The target is a DUF6894 domain-containing protein from Bradyrhizobium.

Target sequence: MSRYFFHVVGGDREYRDDNGLRFDSSQDAAAHAAKIAAELAQDGDQYRGFAVVVTDEDDRELKRVFVKLTEASS

Starting nanobody: QVQLQESGGGLVQPGGSLRLSCAASGFTGDIISMRWYRQAPGEEREFVAFILFPPDPKNYADSVKGRFTISRDNGKNTLYLQMNSLKPEDTAVYFCVALDDGGEYSWGQGTQVTVSS

All structures and binding effects described here come from computation, not from experiment.

## Mutant 1: position 32

Changing the binder's isoleucine 32 to aspartate makes predicted affinity fall sharply. In the starting design, this CDR1 side chain rests against target Lys35, Ile36 and Glu39, but the mutant cannot be placed reliably. Aspartate probably gives up nonpolar contact while bringing a negative charge close to that glutamate. The starting design remains the baseline.

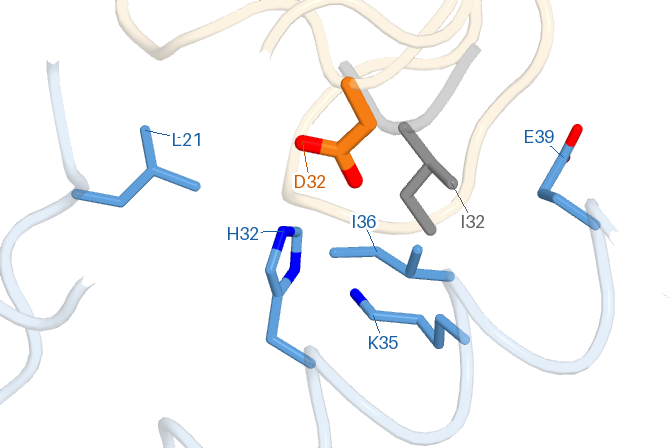
Isoleucine 32 (gray) to aspartate (orange), with target Leu21, His32, Lys35, Ile36 and Glu39 in blue. The close-ups each come from a single predicted structure, whose polar contacts are dashed; a bond that most other predictions lack is treated as absent in the text.

## Mutant 2: position 30

With aspartate 30 to serine, predicted binding is essentially unchanged. The CDR1 aspartate lies against target Leu21, while the smaller serine only grazes that leucine and target His32. The acid seems to contribute little here, and the baseline stays.

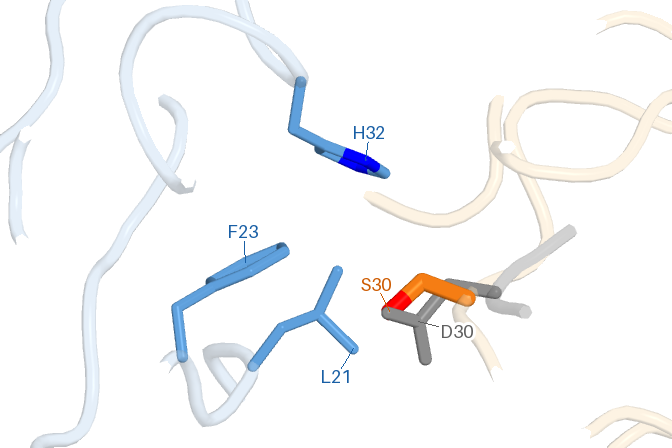
Aspartate 30 to serine, beside target Leu21, Phe23 and His32.

## Mutant 3: positions 33 and 35

Serine 33 to leucine plus arginine 35 to threonine is predicted to weaken binding greatly. Both original CDR1 residues hold target Glu39, the serine by a hydrogen bond and the arginine by a salt bridge. The mutant has no dependable binding mode and is dropped. A leucine side chain cannot hydrogen bond, and threonine is short and neutral, so either change could be responsible.

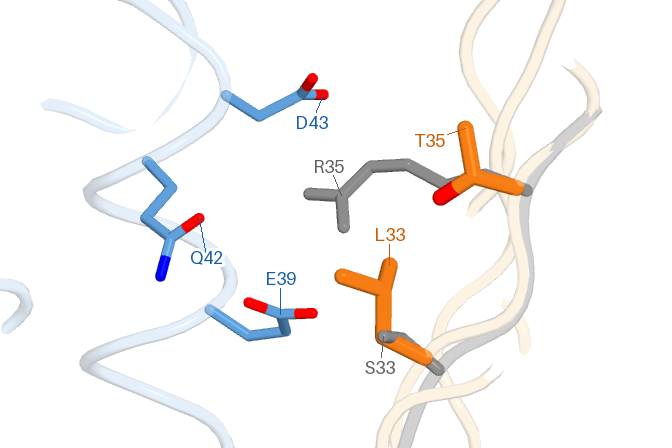
Serine 33 to leucine and arginine 35 to threonine, laid onto the baseline pose near target Glu39, Gln42 and Asp43.

## Mutant 4: positions 55 and 59

Combining proline 55 to leucine with asparagine 59 to glutamate is far inferior by the score, and neither is kept. In CDR2, Pro55 nestles against target Val8, Tyr15, Arg16 and Asp17, while binder Asn59 hydrogen bonds to target Asp43 and Gln46. The mutant's placement is uncertain. Losing proline may loosen the loop, and glutamate may repel target Asp43.

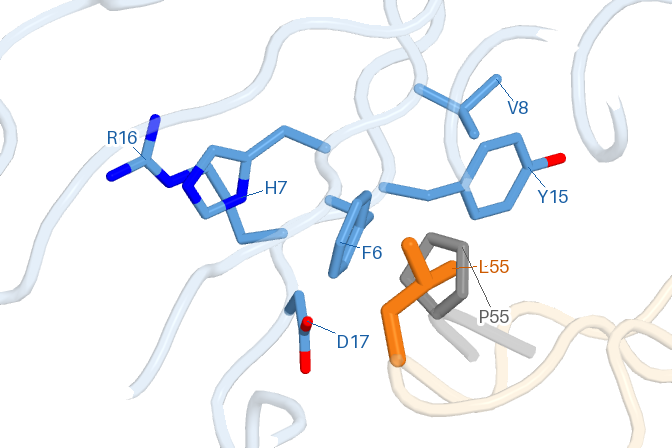
Proline 55 to leucine, with target residues including Val8, Tyr15, Arg16 and Asp17.

## Mutant 5: positions 30 and 99

Aspartate 30 to glutamate with leucine 99 to isoleucine reduces predicted binding. In the baseline, Asp30 touches target Leu21, and Leu99 in CDR3 touches target Glu39. Both changes look conservative, and without a trustworthy model of the mutant complex, the contacts do not explain the loss. Both are discarded.

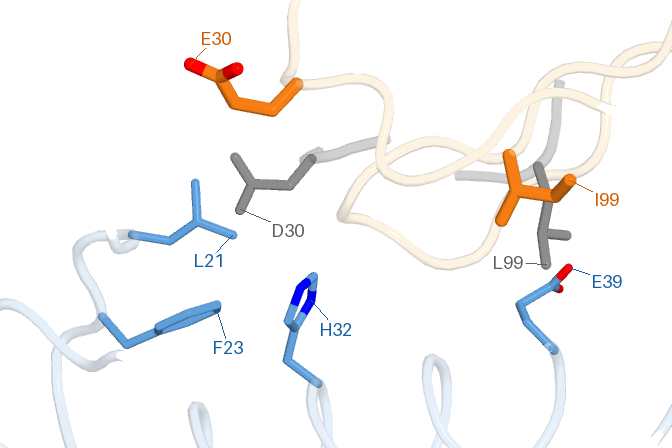
Aspartate 30 to glutamate and leucine 99 to isoleucine, near target Leu21, Phe23, His32 and Glu39.

## Mutant 6: positions 53 and 105

The mutant carrying phenylalanine 53 to glutamate and tyrosine 105 to leucine is expected to be a much weaker binder. Binder Phe53 has no consistent target contact, whereas Tyr105 in CDR3 hydrogen bonds to target Glu39 and Gln42. No reliable pose emerges. Losing the tyrosine hydroxyl is a plausible cause, though the new acid could also disturb CDR2. The baseline stands.

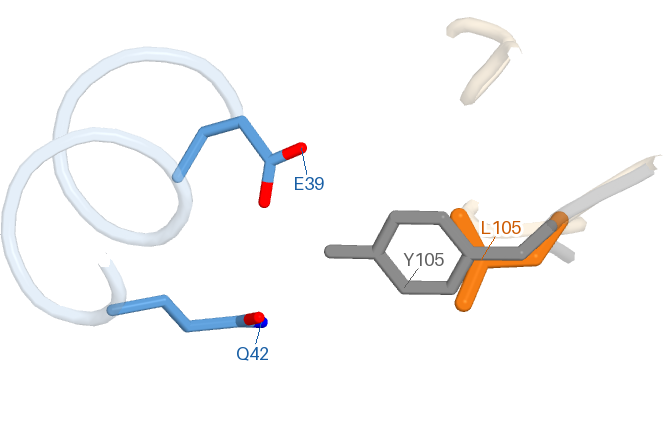
Tyrosine 105 to leucine, laid onto the baseline pose beside target Glu39 and Gln42.

## Mutant 7: position 54

On changing proline 54 to glutamine, predicted affinity rises substantially. The CDR2 proline simply leans on target Asp17. Glutamine keeps that contact and adds hydrogen bonds to the same aspartate and to the backbone of target Gly20. Its amide can both donate and accept hydrogen bonds, which probably suits this target loop.

The rest of the interface adjusts too. Binder Arg35 gains hydrogen bonds to target Gln42 and the backbone of target Glu39, while binder Asp101 loses one to target His32. This mutant becomes the baseline.

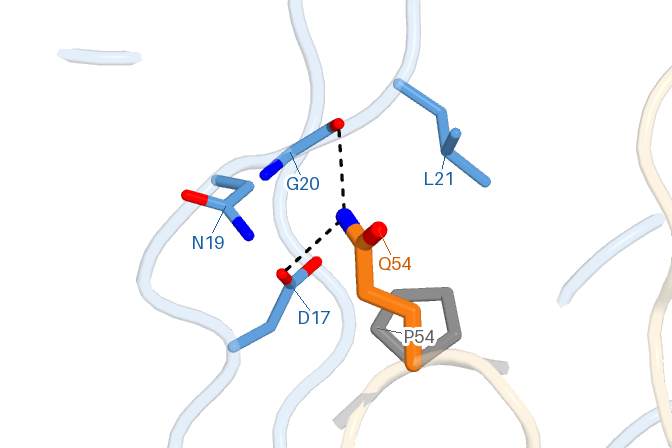
Proline 54 to glutamine, with target Asp17, Asn19, Gly20 and Leu21.

## Mutant 8: positions 35 and 99

Arginine 35 to lysine together with leucine 99 to tryptophan greatly reduces predicted binding. Lysine retains the salt bridge to target Glu39 and the hydrogen bond to Gln42, but lacks arginine's links to target Asp43 and the Glu39 backbone. Tryptophan spreads over target His32, Lys35, Ile36 and Glu39, while binder Ile32 and Asp101 lose contacts with target Lys35. The thinner polar network, crowding by the large ring, or both may be at fault, and neither change is kept.

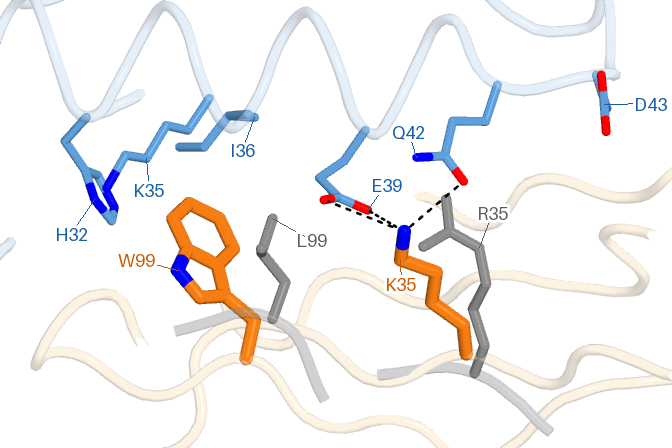
Arginine 35 to lysine and leucine 99 to tryptophan, with target His32, Lys35, Ile36, Glu39, Gln42 and Asp43.

## Mutant 9: positions 55 and 102

With proline 55 to aspartate and glycine 102 to aspartate, predicted affinity falls steeply. The proline's contacts with target Val8, Tyr15 and Asp17 vanish, as does the glycine's faint touch on target Lys35, and neither aspartate settles on the target. An acid at 55 probably fits poorly beside nonpolar groups and another acid, though its effect is not isolated. Binder Asp101 gains a salt bridge to target Lys35, but the pair is rejected.

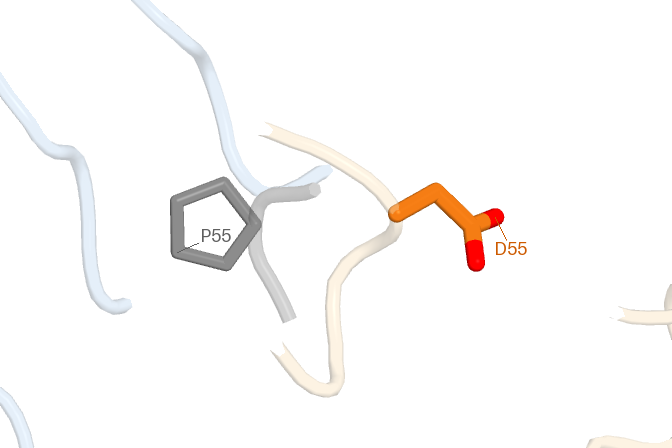
Proline 55 to aspartate, with the old binder laid onto the new pose and no target residue near enough to draw.

## Mutant 10: positions 54 and 105

Glutamine 54 to leucine plus tyrosine 105 to leucine is far inferior by the score. Binder Leu54 lies along target Asp17, Asn19, Gly20 and Leu21 without glutamine's hydrogen bonds. Binder Leu105 makes no lasting contact where tyrosine bonded to target Glu39 and Gln42. Nonpolar contact apparently cannot make up for these combined losses, so the baseline holds.

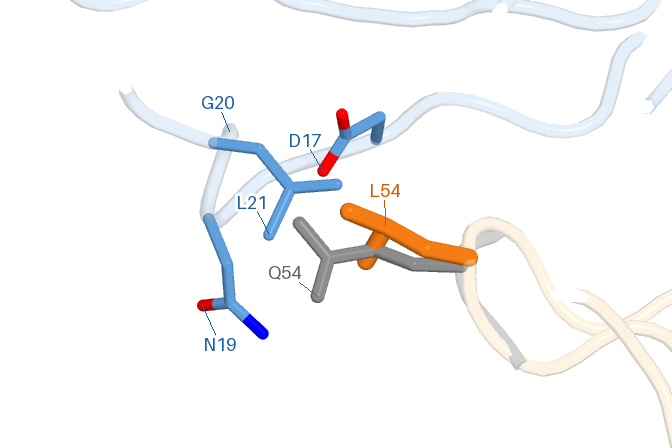
Glutamine 54 to leucine, beside target Asp17, Asn19, Gly20 and Leu21.

## Mutant 11: positions 30 and 99

Aspartate 30 to isoleucine with leucine 99 to tyrosine is predicted to strengthen binding. Isoleucine sits against target Leu21, which the aspartate only brushes in this baseline, and tyrosine keeps leucine's contact with target Glu39. Pairing two hydrophobic side chains is a reasonable explanation, but the gain cannot be assigned to either change alone. Both enter the baseline.

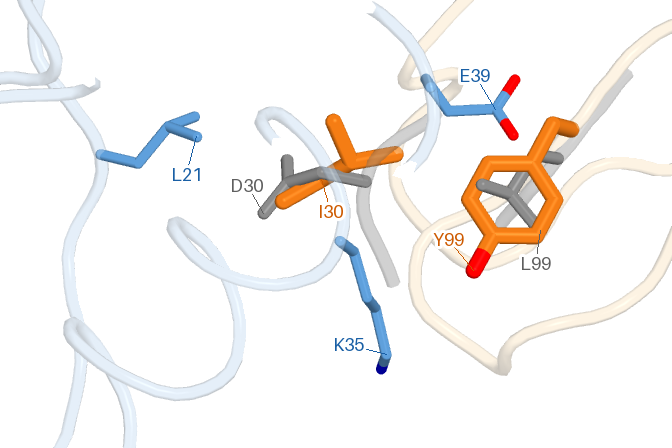
Aspartate 30 to isoleucine and leucine 99 to tyrosine, with target Leu21, Lys35 and Glu39.

## Mutant 12: positions 33 and 57

After serine 33 to threonine and proline 57 to isoleucine, predicted binding is improved. Threonine preserves the hydrogen bond to target Glu39 and adds close contact with it. In CDR2, isoleucine keeps proline's contacts with target Tyr15 and Tyr47 and trades target Leu40 for Val8. Binder Gln54 also reaches target Leu21, although binder Arg35 loses its hydrogen bond to target Gln42. A snugger fit at either changed site could explain the gain, and both changes are carried forward.

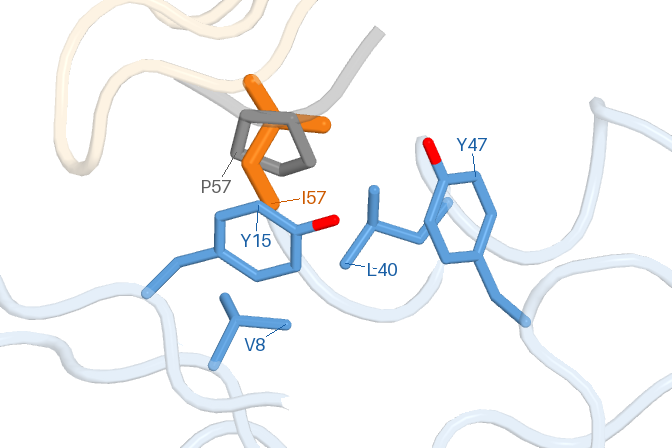
Proline 57 to isoleucine, among target Val8, Tyr15, Leu40 and Tyr47.

## Mutant 13: positions 56 and 103

Aspartate 56 to glycine with glycine 103 to aspartate leaves predicted affinity about level. Binder position 56 only skims target Tyr15 either way. In CDR3, Asp103 turns a marginal contact with target Lys35 into a salt bridge, with no evident net benefit. The baseline is retained.

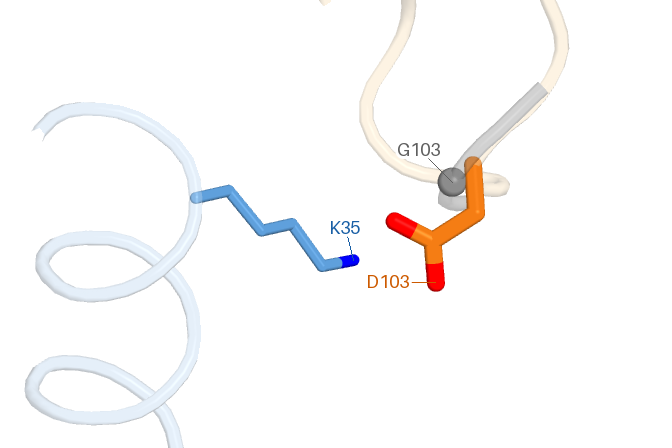
Glycine 103 to aspartate in the double mutant, beside target Lys35.

## Mutant 14: positions 29 and 58

Glycine 29 to serine plus lysine 58 to isoleucine is comparable to the baseline by the score. Neither position engages the target consistently, before or after. Binder Asn59 and Asp101 gain hydrogen bonds to target Tyr47 and His32, respectively, while binder Ile30 loses touch with that histidine. Neither change is adopted.

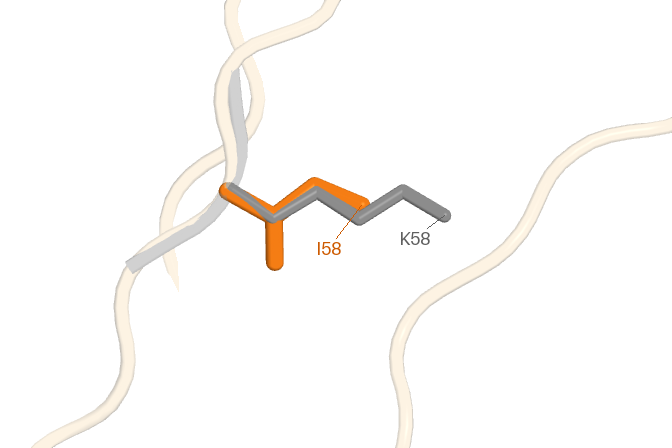
Lysine 58 to isoleucine, with no target residue close enough to show.

## Mutant 15: position 103

With glycine 103 to aspartate alone, predicted binding is effectively unchanged. The aspartate again forms a salt bridge with target Lys35, which glycine hardly reaches. Such pairs often gain little on a protein surface because both charges must shed water, which may be the case here. Glycine stays.

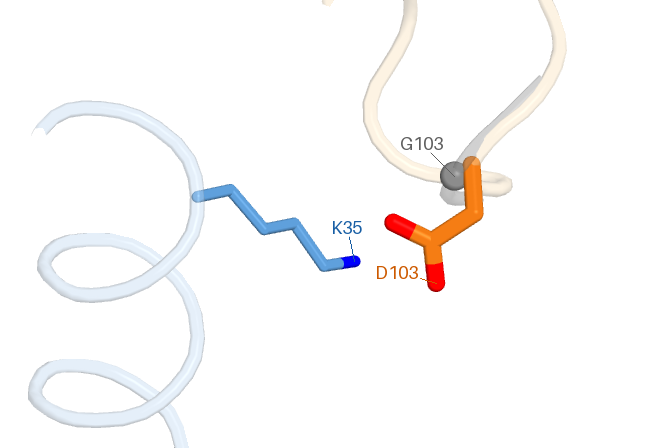
Glycine 103 to aspartate as a single change, beside target Lys35.

## Mutant 16: positions 33 and 54

Threonine 33 to glutamate with glutamine 54 to phenylalanine is predicted to weaken binding severely. The mutant cannot be positioned with confidence, so the explanation rests on the old contacts. Glutamate replaces a hydrogen bond partner of target Glu39 with a like charge, and phenylalanine cannot reproduce glutamine's bonds to target Asp17 and Gly20. Either could be costly, and both are dropped.

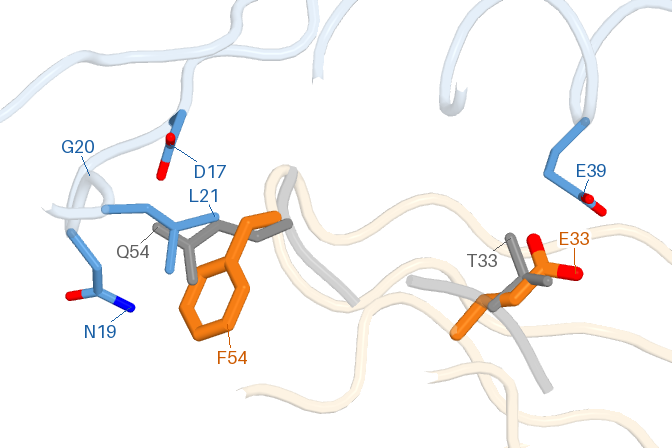
Threonine 33 to glutamate and glutamine 54 to phenylalanine, with target Asp17, Asn19, Gly20, Leu21 and Glu39.

## Mutant 17: positions 30 and 52

Changing isoleucine 30 to proline and leucine 52 to valine makes little difference to predicted affinity. Proline keeps contact with target Leu21 and His32 but not Phe23. The shorter valine only grazes target Ile36, where leucine rests, and target Leu40. New contacts from binder Phe50 to target Glu39 and binder Asp101 to target His32 may compensate. The baseline remains.

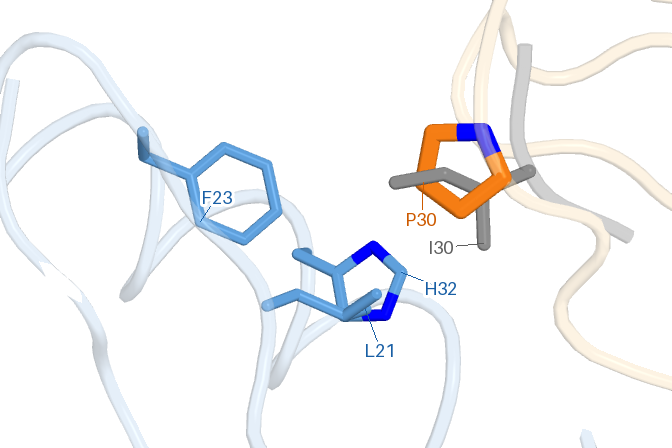
Isoleucine 30 to proline, near target Leu21, Phe23 and His32.

## Mutant 18: position 29

Glycine 29 to serine on its own leaves predicted binding about the same. Neither residue has a stable target contact, which suggests this CDR1 site is peripheral. The change is not kept.

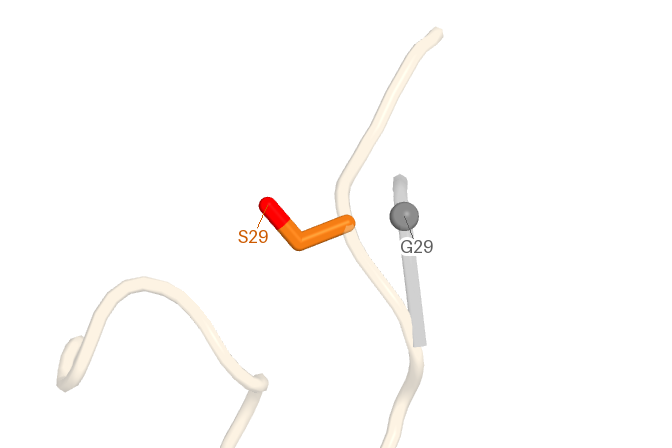
Glycine 29 to serine, with no target residue within drawing range.

## Mutant 19: position 101

The aspartate 101 to serine mutant is expected to bind about as well as the baseline, which stays. Both residues make a backbone hydrogen bond to target Lys35, which probably explains why the side chain matters little here.

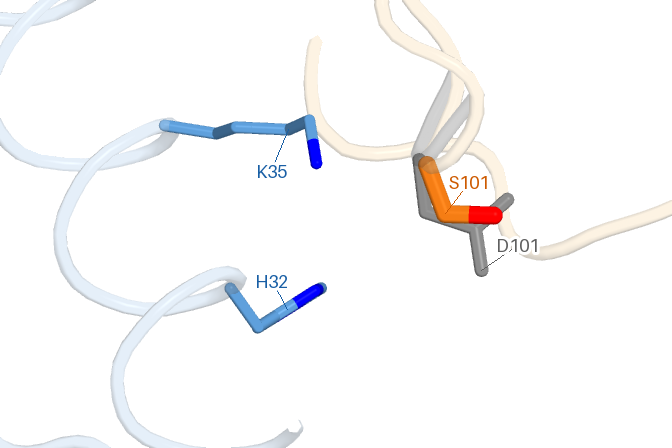
Aspartate 101 to serine, with target His32 and Lys35.

## What the predictions favor

The best design is mutant 12, with predicted binding far better than at the start. It carries aspartate 30 to isoleucine, serine 33 to threonine, proline 54 to glutamine, proline 57 to isoleucine and leucine 99 to tyrosine, and its interface is modelled with confidence.

Final sequence: QVQLQESGGGLVQPGGSLRLSCAASGFTGIIITMRWYRQAPGEEREFVAFILFQPDIKNYADSVKGRFTISRDNGKNTLYLQMNSLKPEDTAVYFCVAYDDGGEYSWGQGTQVTVSS

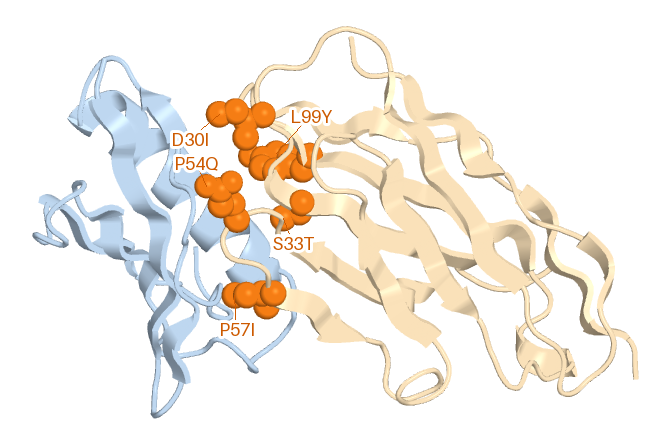
The final complex, with the target pale blue, the binder pale orange and the changed side chains as orange spheres.

The predictions favor a binder that surrounds target Glu39 with a small hydroxyl side chain at 33, arginine at 35 and tyrosine at 105, with binder Tyr99 alongside. At binder position 54 they favor glutamine, which hydrogen bonds to the target loop at Asp17 and Gly20 and is the only gain traced to a single change.

Nonpolar side chains suit the neighboring patches. Binder Ile30 meets target Leu21 and Phe23, binder Ile32 and Leu52 cover target Ile36, and binder Phe50 rests on target Leu40. Binder Pro55 and Ile57 sit against target Val8 and Tyr15, while the neutral amide of binder Asn59 bonds to target Gln46.

The clearest thing to avoid is aspartate at binder position 32. Paired changes also argue, less directly, against acids at 33, 55 and 59, against replacing binder Arg35, and against removing the hydrogen bonding groups at 33, 54 and 105. The changes tried at binder positions 29, 56, 58, 101 and 103 do little for predicted affinity, even when they add a salt bridge.